The binding site on this AAA family ATPase from Bacillota posed a mixed chemical problem: its aromatic and aliphatic side chains lay among serines and arginines, so a binder had to cover nonpolar surface while accommodating polar and charged neighbours. All structures and effects described here were predicted, and none was measured.

Target sequence: MQQDPLIVIVGVCASGKTTLGNGLRNLGYRVRTFAQEHSVSRRLWQYLHPDVLVFLECSYETIRKRRRAFWGVERYRRQLNWLEDAREQADLIVRTDGFSPEQLVQYVHRRLAELGIGRQEDGSQAS

Starting minibinder, 92 residues: NSSAGSEAFKGMVKSGPNPKLFLSVLEKAEKDKDVKKSKKMKKFVSSLKKLIEKNPPPSVVQLVDLFMAMADSFGEEDYKGLSKLAEFFENQ

Backbone model:
Amino acid sequence: MQQDPLIVIVGVCASGKTTLGNGLRNLGYRVRTFAQEHSVSRRLWQYLHPDVLVFLECSYETIRKRRRAFWGVERYRRQLNWLEDAREQADLIVRTDGFSPEQLVQYVHRRLAELGIGRQEDGSQAS
Amino acid sequence: NSSAGSEAFKGMVKSGPNPKLFLSVLEKAEKDKDVKKSKKMKKFVSSLKKLIEKNPPPSVVQLVDLFMAMADSFGEEDYKGLSKLAEFFENQ
């Protein structure tokens, strides 16, 4: 029986990995954001042996608004192509367009609870 | 070349339990002309040697973390250096 399931979060740059990771961590989850989109190895996340793989999707249009980024759509598509294996193996795929940071965290929290994923409830739930 | 990264990392994981062998591969790699031409590969090999010297053997998570430190802006010369590193692991 596992006490601390490991959640790994992947997705394109600016898809919300850090926001979600921090929010879930504050709720007592054992979470790691992982920049697979930058890895020169397509399946590097597998070596972390995640109990849950969360894949974040975000439209190119939304990313441009969030970052005021100068990325061309070709870089975005290259990242998606590089993440193809992770998306196919994800336990949870979440489109982050339109979510506030709080809404994203609460939505994923509900989905993790539906999957039966445990967390450290001590101290992190005082409020 | 996407396969070079996967082969190099596989070799790192396989070599991790034997730090002496791992370091010997890295010492060969740091002298290789294709590795030396890549600033990113030179830094990676140097950092990997330091990790192993401080943590014999390194954990797989430590290897993942160091591997992730490489940027997604690898050019052709960087991939050639990475391919040579993978070759050195394969030949051990």

Binder helix 5 laid V60, V64, F67 and M68 across a surface that included target F34, V40, L44, Y47 and L48, while its D65 and D72 formed salt bridges with target R32 and R75, respectively. Binder helix 1 supplied S2, S6, F9 and V13, and binder F74, Y79 and L82 gathered around target V40. Each design was compared with the parent sequence, meaning the best design up to that point. All substitutions were in the binder.

## Design 1: F9L

F9L was of interest because it was predicted to impair binding severely. In the parent sequence, this helix 1 phenylalanine rested against target L44 and Y47; with leucine, the binder could not be placed reliably. Leucine preserved the hydrophobic character, so its shape may have suited the space poorly.

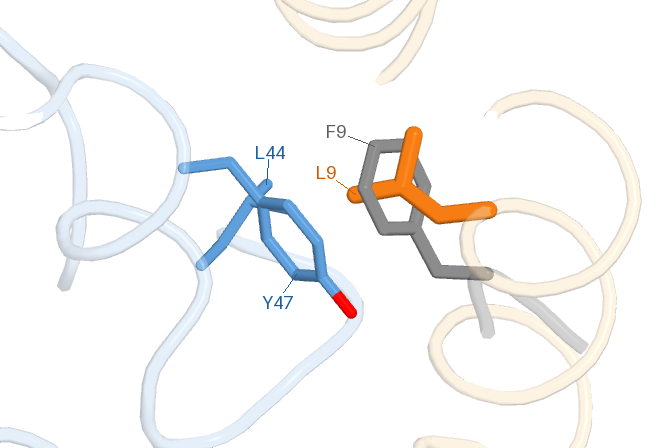
F9L beside target L44 and Y47, with the old side chain in gray, the new one in orange and target residues in blue. Dashes in these pictures mark polar contacts in a single prediction; the discussion ignores those that don't recur across predictions.

## Design 2: V60A

Put simply, V60A made the modelled binder hold the target far less tightly. The valine, on helix 5, had lain against target Y47, and the variant had no dependable binding geometry. Removing two methyl groups probably left the side chain too short to reach the ring.

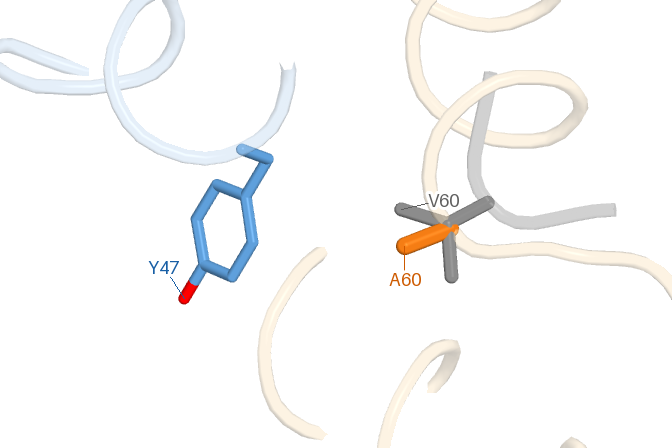
V60A beside target Y47.

## Design 3: D72N

The predicted affinity of the D72N variant stayed about level with that of the parent sequence, which was retained. Aspartate had contacted target H38 and paired with target R75, whereas the neutral asparagine only grazed H38. Binder S2 also lost its contact with target W82. These interactions apparently contributed little, as is often true where water competes for a salt bridge.

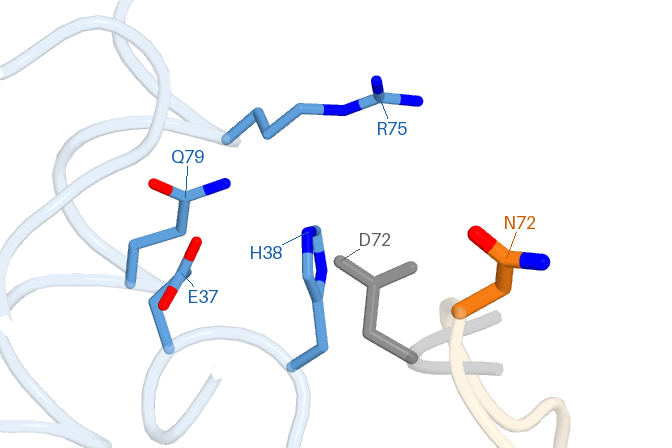
D72N with target E37, H38, R75 and Q79.

## Design 4: A71M

The prediction classed A71M as strongly affinity-reducing. Alanine, on helix 5, had made only glancing contact with target H38 and V40, and methionine gave no credible complex. The gap facing this target loop was perhaps too small for so long a side chain.

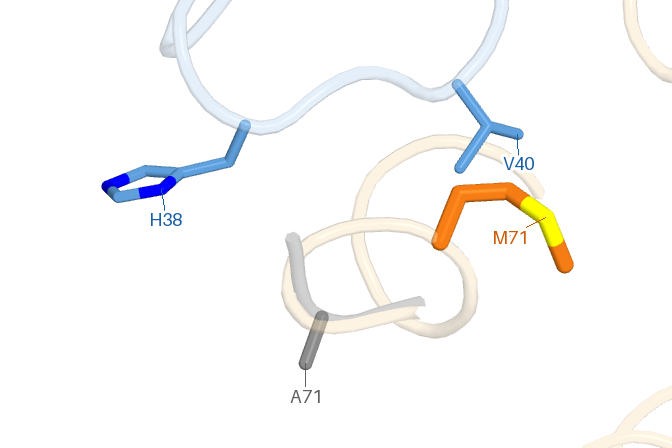
A71M laid onto the pose of the parent sequence, near target H38 and V40.

## Design 5: S2M+V64G+M68I

After S2M+V64G+M68I, the binder was expected to bind much more loosely. Binder S2 had touched target W82, V64 had covered target F34, L44 and L48, and M68 had reached target F34, A35, S39 and L44. No trustworthy bound arrangement remained. Glycine removes a side chain and tends to destabilize helices, and isoleucine lacks the reach of methionine, but the loss could not be assigned to any one substitution.

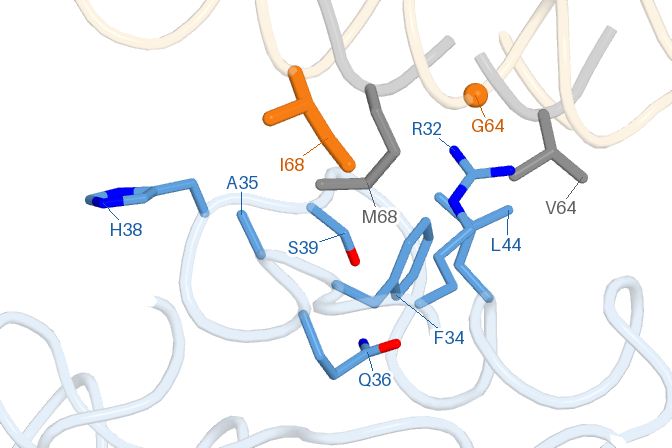
V64G and M68I amid target residues including F34, A35, S39 and L44.

## Design 6: S2V+K10M+L82S

S2V+K10M+L82S merited attention because it greatly weakened computed binding. Beforehand, binder S2 had met target W82, K10 had brushed target Y47, and L82 had leaned on target V40; afterwards, the position of the binder was uncertain. A small polar serine in place of leucine could have loosened the packing around target V40, although the other substitutions may also have contributed.

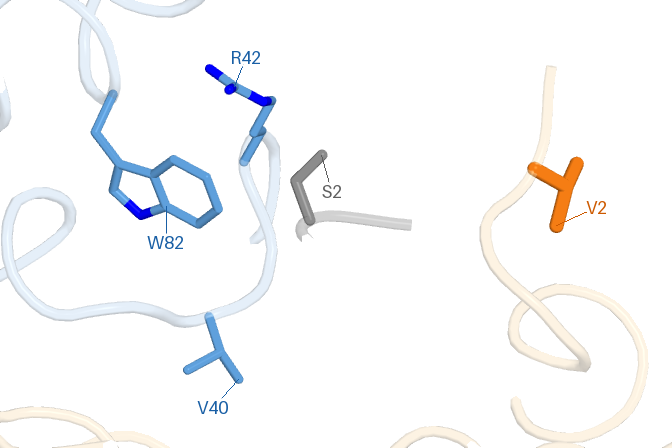
S2V laid onto the pose of the parent sequence, with target V40, R42 and W82.

## Design 7: D65Y

In plain terms, D65Y was predicted to make the binder adhere far less tightly. The substitution exchanged the carboxylate that paired with target R32 for a bulky neutral ring, and the complex could no longer be modelled with confidence. Both the lost charge and the added volume were plausible causes.

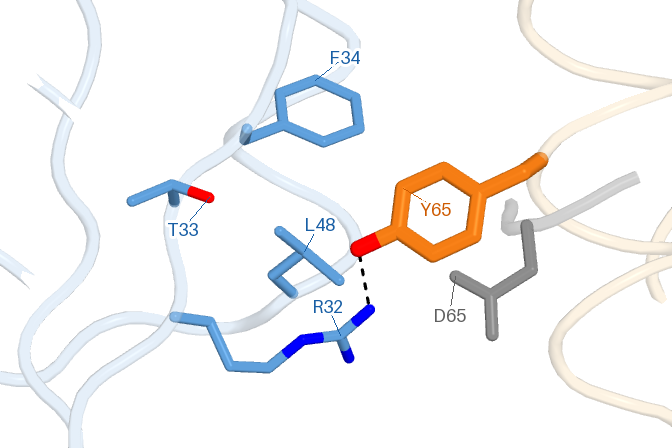
D65Y with target R32, T33, F34 and L48.

## Design 8: S3D

The computed affinity of the S3D variant rose above that of the parent sequence, and the substitution was carried forward. Neither serine nor aspartate made a persistent target contact, and binder S2 lost its contact with target W82, so the contacts did not explain the gain. Aspartate near the amino terminus of a helix can interact favourably with the helix dipole, which offered one untested explanation.

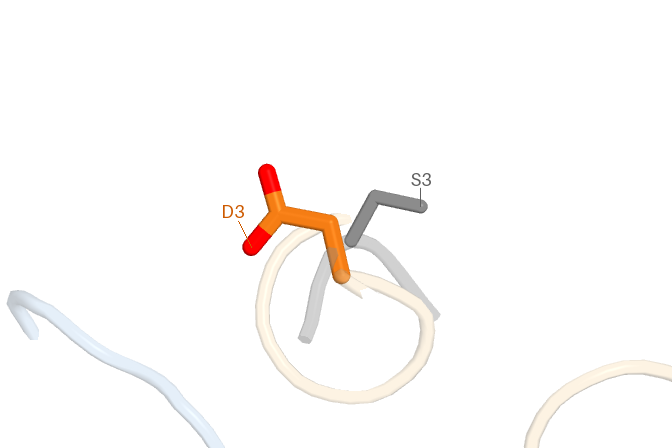
S3D, with no target residue near enough to be drawn.

## Design 9: A71T

A71T was computed to be affinity-enhancing and joined S3D in the parent sequence. Alanine had made no lasting target contact in this background, whereas threonine settled against target V40, from which binder F74 withdrew. Taken with the large loss for methionine, this suggested that position 71 had room for a modest increase in size but not for a long chain.

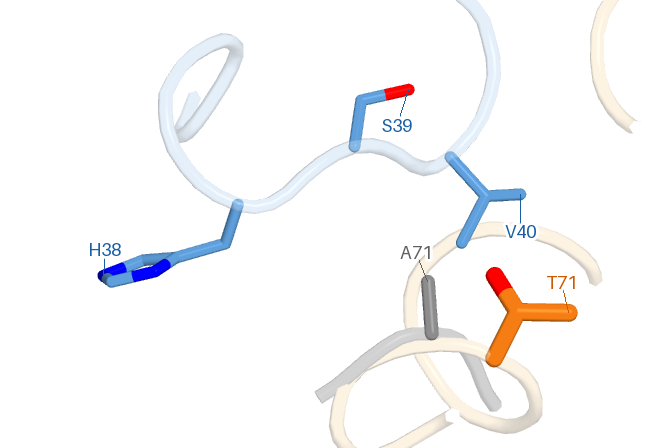
A71T beside target H38, S39 and V40.

## Design 10: S6E+V61Y+T71M

With S6E+V61Y+T71M, predicted binding became far looser. Binder S6 had formed hydrogen bonds to target S41 and the backbone of target R42, V61 had skimmed target R32, and T71 had contacted target V40. All three side chains grew, and no reliable complex emerged. Methionine at position 71 was a reasonable suspect, having been harmful alone in an earlier background, but the effects of the other two remained unresolved.

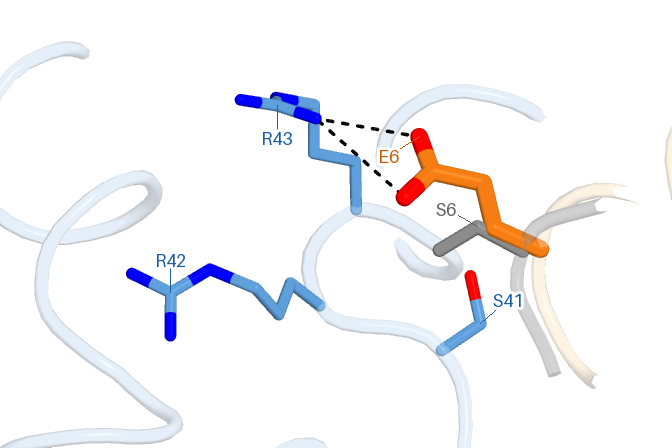
S6E beside target S41, R42 and R43.

## Design 11: Y79M

Y79M deserved a look because it improved modelled binding, and it was kept alongside S3D and A71T. Both side chains reached from helix 6 to target V40, so no new partner accounted for the gain. Flexible methionine may have fitted around the small valine better than a rigid ring did.

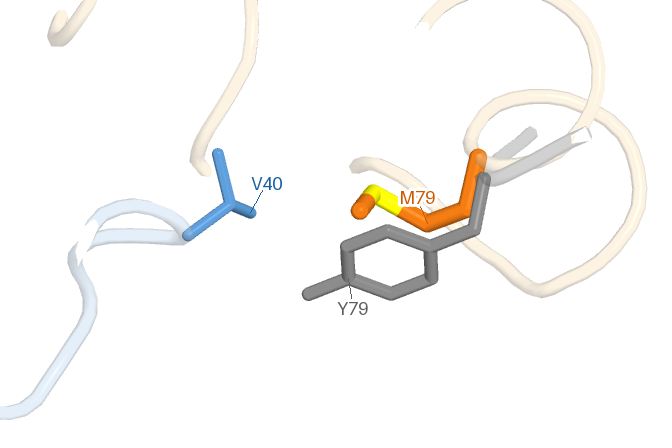
Y79M beside target V40.

## Design 12: F9I+D72A+F88L

Stated simply, F9I+D72A+F88L tightened the binder's predicted hold, and all three substitutions entered the parent sequence. Isoleucine preserved the contacts of phenylalanine with target L44 and Y47. Position 72 by now had no salt bridge and only grazed target H38, both before and after, while position 88 had no consistent target contact in either form. Elsewhere, binder V64 gained a contact with target Y47, and binder M68 with target H38.

Helix 5 may therefore have seated more closely, although no single substitution could be credited. The contrast with F9L suggested that position 9 did not strictly require a ring but was sensitive to branching or to the surrounding sequence.

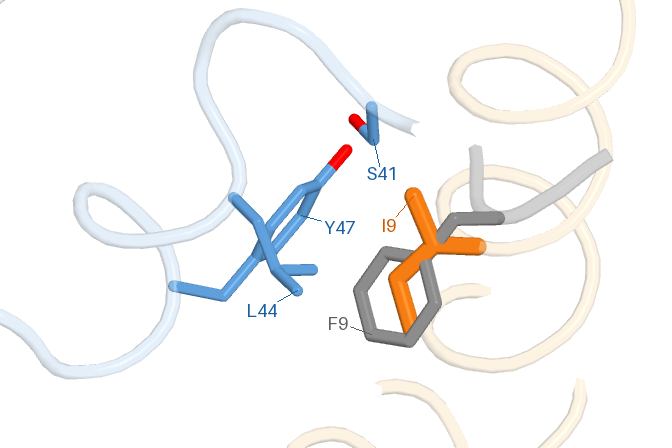
F9I with target S41, L44 and Y47.

## Design 13: M68K

The expected affinity of the M68K variant sank far below that of the parent sequence. Methionine had been nestled among target F34, A35, H38, S39 and L44, and lysine left the binding mode undefined. The two side chains are similarly long and flexible, so the cost of burying a charge was the likeliest explanation.

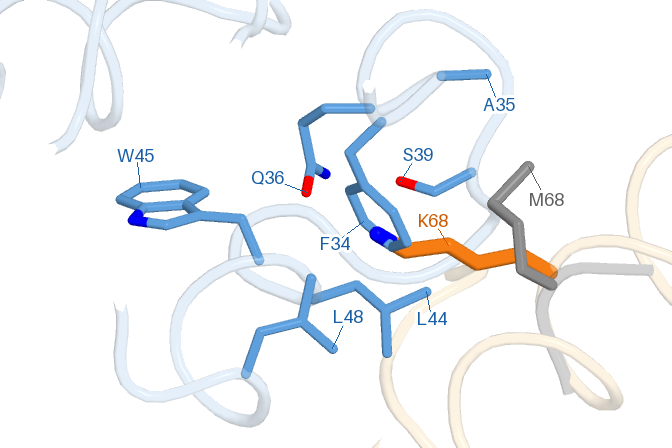
M68K laid onto the pose of the parent sequence, among target residues including F34, A35, S39 and L44.

## Design 14: S2I

S2I was predicted to be roughly affinity-neutral and was not adopted. Serine no longer engaged the target steadily in this parent sequence, and neither did isoleucine. Added hydrophobic surface at the tip of helix 1 presumably had nothing to bury itself against.

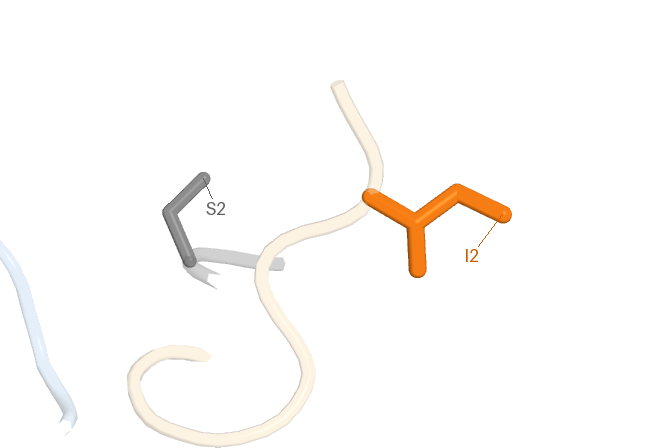
S2I, with the earlier binder laid onto the new pose and no target residue near enough to be drawn.

## Design 15: D65N

After D65N, the binder was expected to bind more loosely, and aspartate was retained. The salt bridge with target R32 became a hydrogen bond, and a new contact between binder F67 and target S41 did not make up the difference. Because asparagine nearly matches aspartate in size, the result pointed to the negative charge itself, in contrast to the same exchange at position 72.

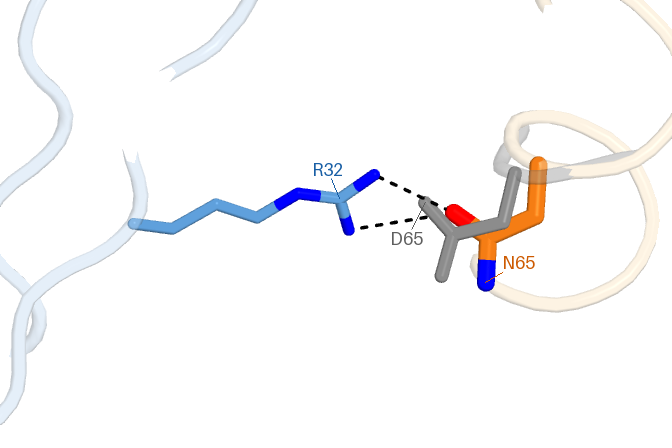
D65N beside target R32.

## Design 16: D65Y

D65Y, tried again in the updated parent sequence, was instructive because it sharply impaired predicted binding. This time the tyrosine could be placed: it formed a hydrogen bond to the backbone of target T33 and lay against target F34 and L48. However, the salt bridge to target R32 disappeared, and binder T71 lost contact with target V40. Since asparagine had cost less, the bulk of the ring probably compounded the loss of charge.

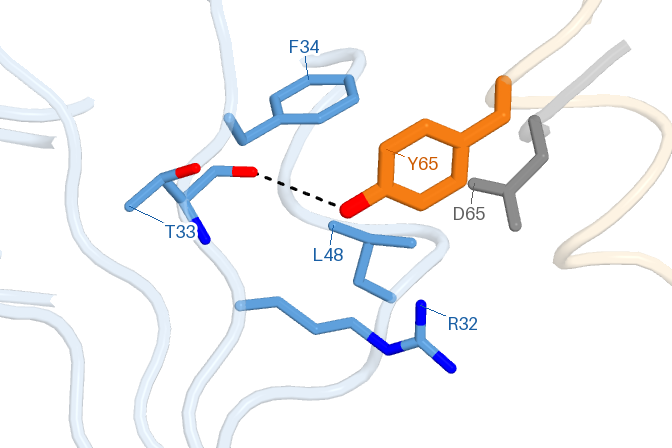
D65Y among target R32, T33, F34 and L48.

## Design 17: L82F

In short, L82F made the modelled binder grip the target far less tightly, and it was set aside. Leucine had only a marginal contact with target V40 by this stage, whereas phenylalanine pressed against it. Binder D3 gained a hydrogen bond to the backbone of target R42, and the backbones of binder G5 and target V40 formed another. Meanwhile, binder I9 and F67 parted from target L44, and binder V13 from target Y47. The larger ring appeared to shift the binder, trading central hydrophobic packing for less valuable contacts.

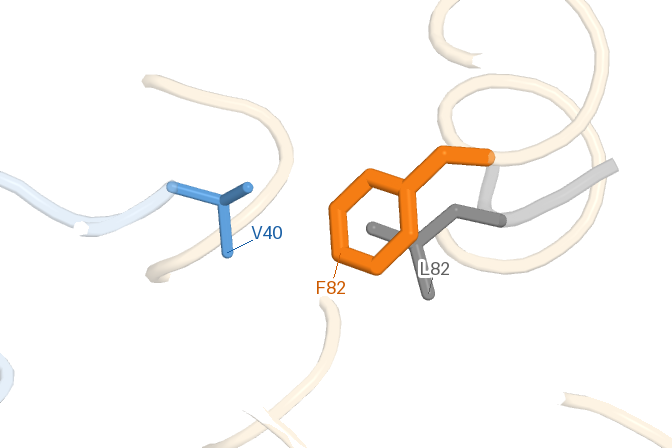
L82F beside target V40.

## The resulting binder

The best sequence was that of design 12, which carried S3D+F9I+A71T+D72A+Y79M+F88L. It was predicted to bind far better than the starting design, and its interface was modelled with confidence.

Final sequence: NSDAGSEAIKGMVKSGPNPKLFLSVLEKAEKDKDVKKSKKMKKFVSSLKKLIEKNPPPSVVQLVDLFMAMTASFGEEDMKGLSKLAELFENQ

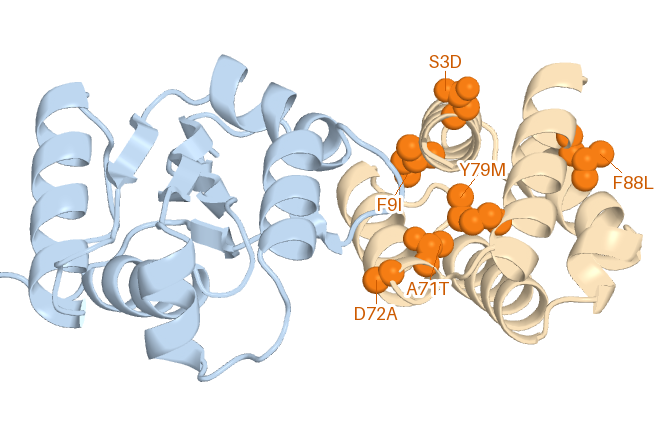
The whole final complex, with the target in pale blue, the binder in pale orange and side chains that differ from the start as orange spheres.

The predictions favoured a closely fitted hydrophobic face, with binder I9, V13, V60, V64, F67 and M68 covering the patch around target F34, L44, Y47 and L48. Valine was preferred to alanine at position 60 and uncharged methionine to lysine at 68, while position 9 accommodated phenylalanine or, alongside other substitutions, isoleucine. Target V40 was best served by a compact threonine at binder position 71 and a flexible methionine at 79, with leucine kept at 82. Among polar groups, the predictions favoured aspartate at 65 opposite target R32 and aspartate at 3 despite its lack of a steady partner. Binder S6 retained its hydrogen bond to target S41 but was never varied alone, and positions 2 and 72 tolerated change.

The substitutions to avoid, on these predictions, were those that removed the charge at 65, introduced a positive one at 68, shortened 60, placed leucine at 9, or put a long chain at 71 or a ring at 82. Additional contacts were a poor exchange when they came at the expense of the salt bridge to target R32 or the packing on target L44 and Y47.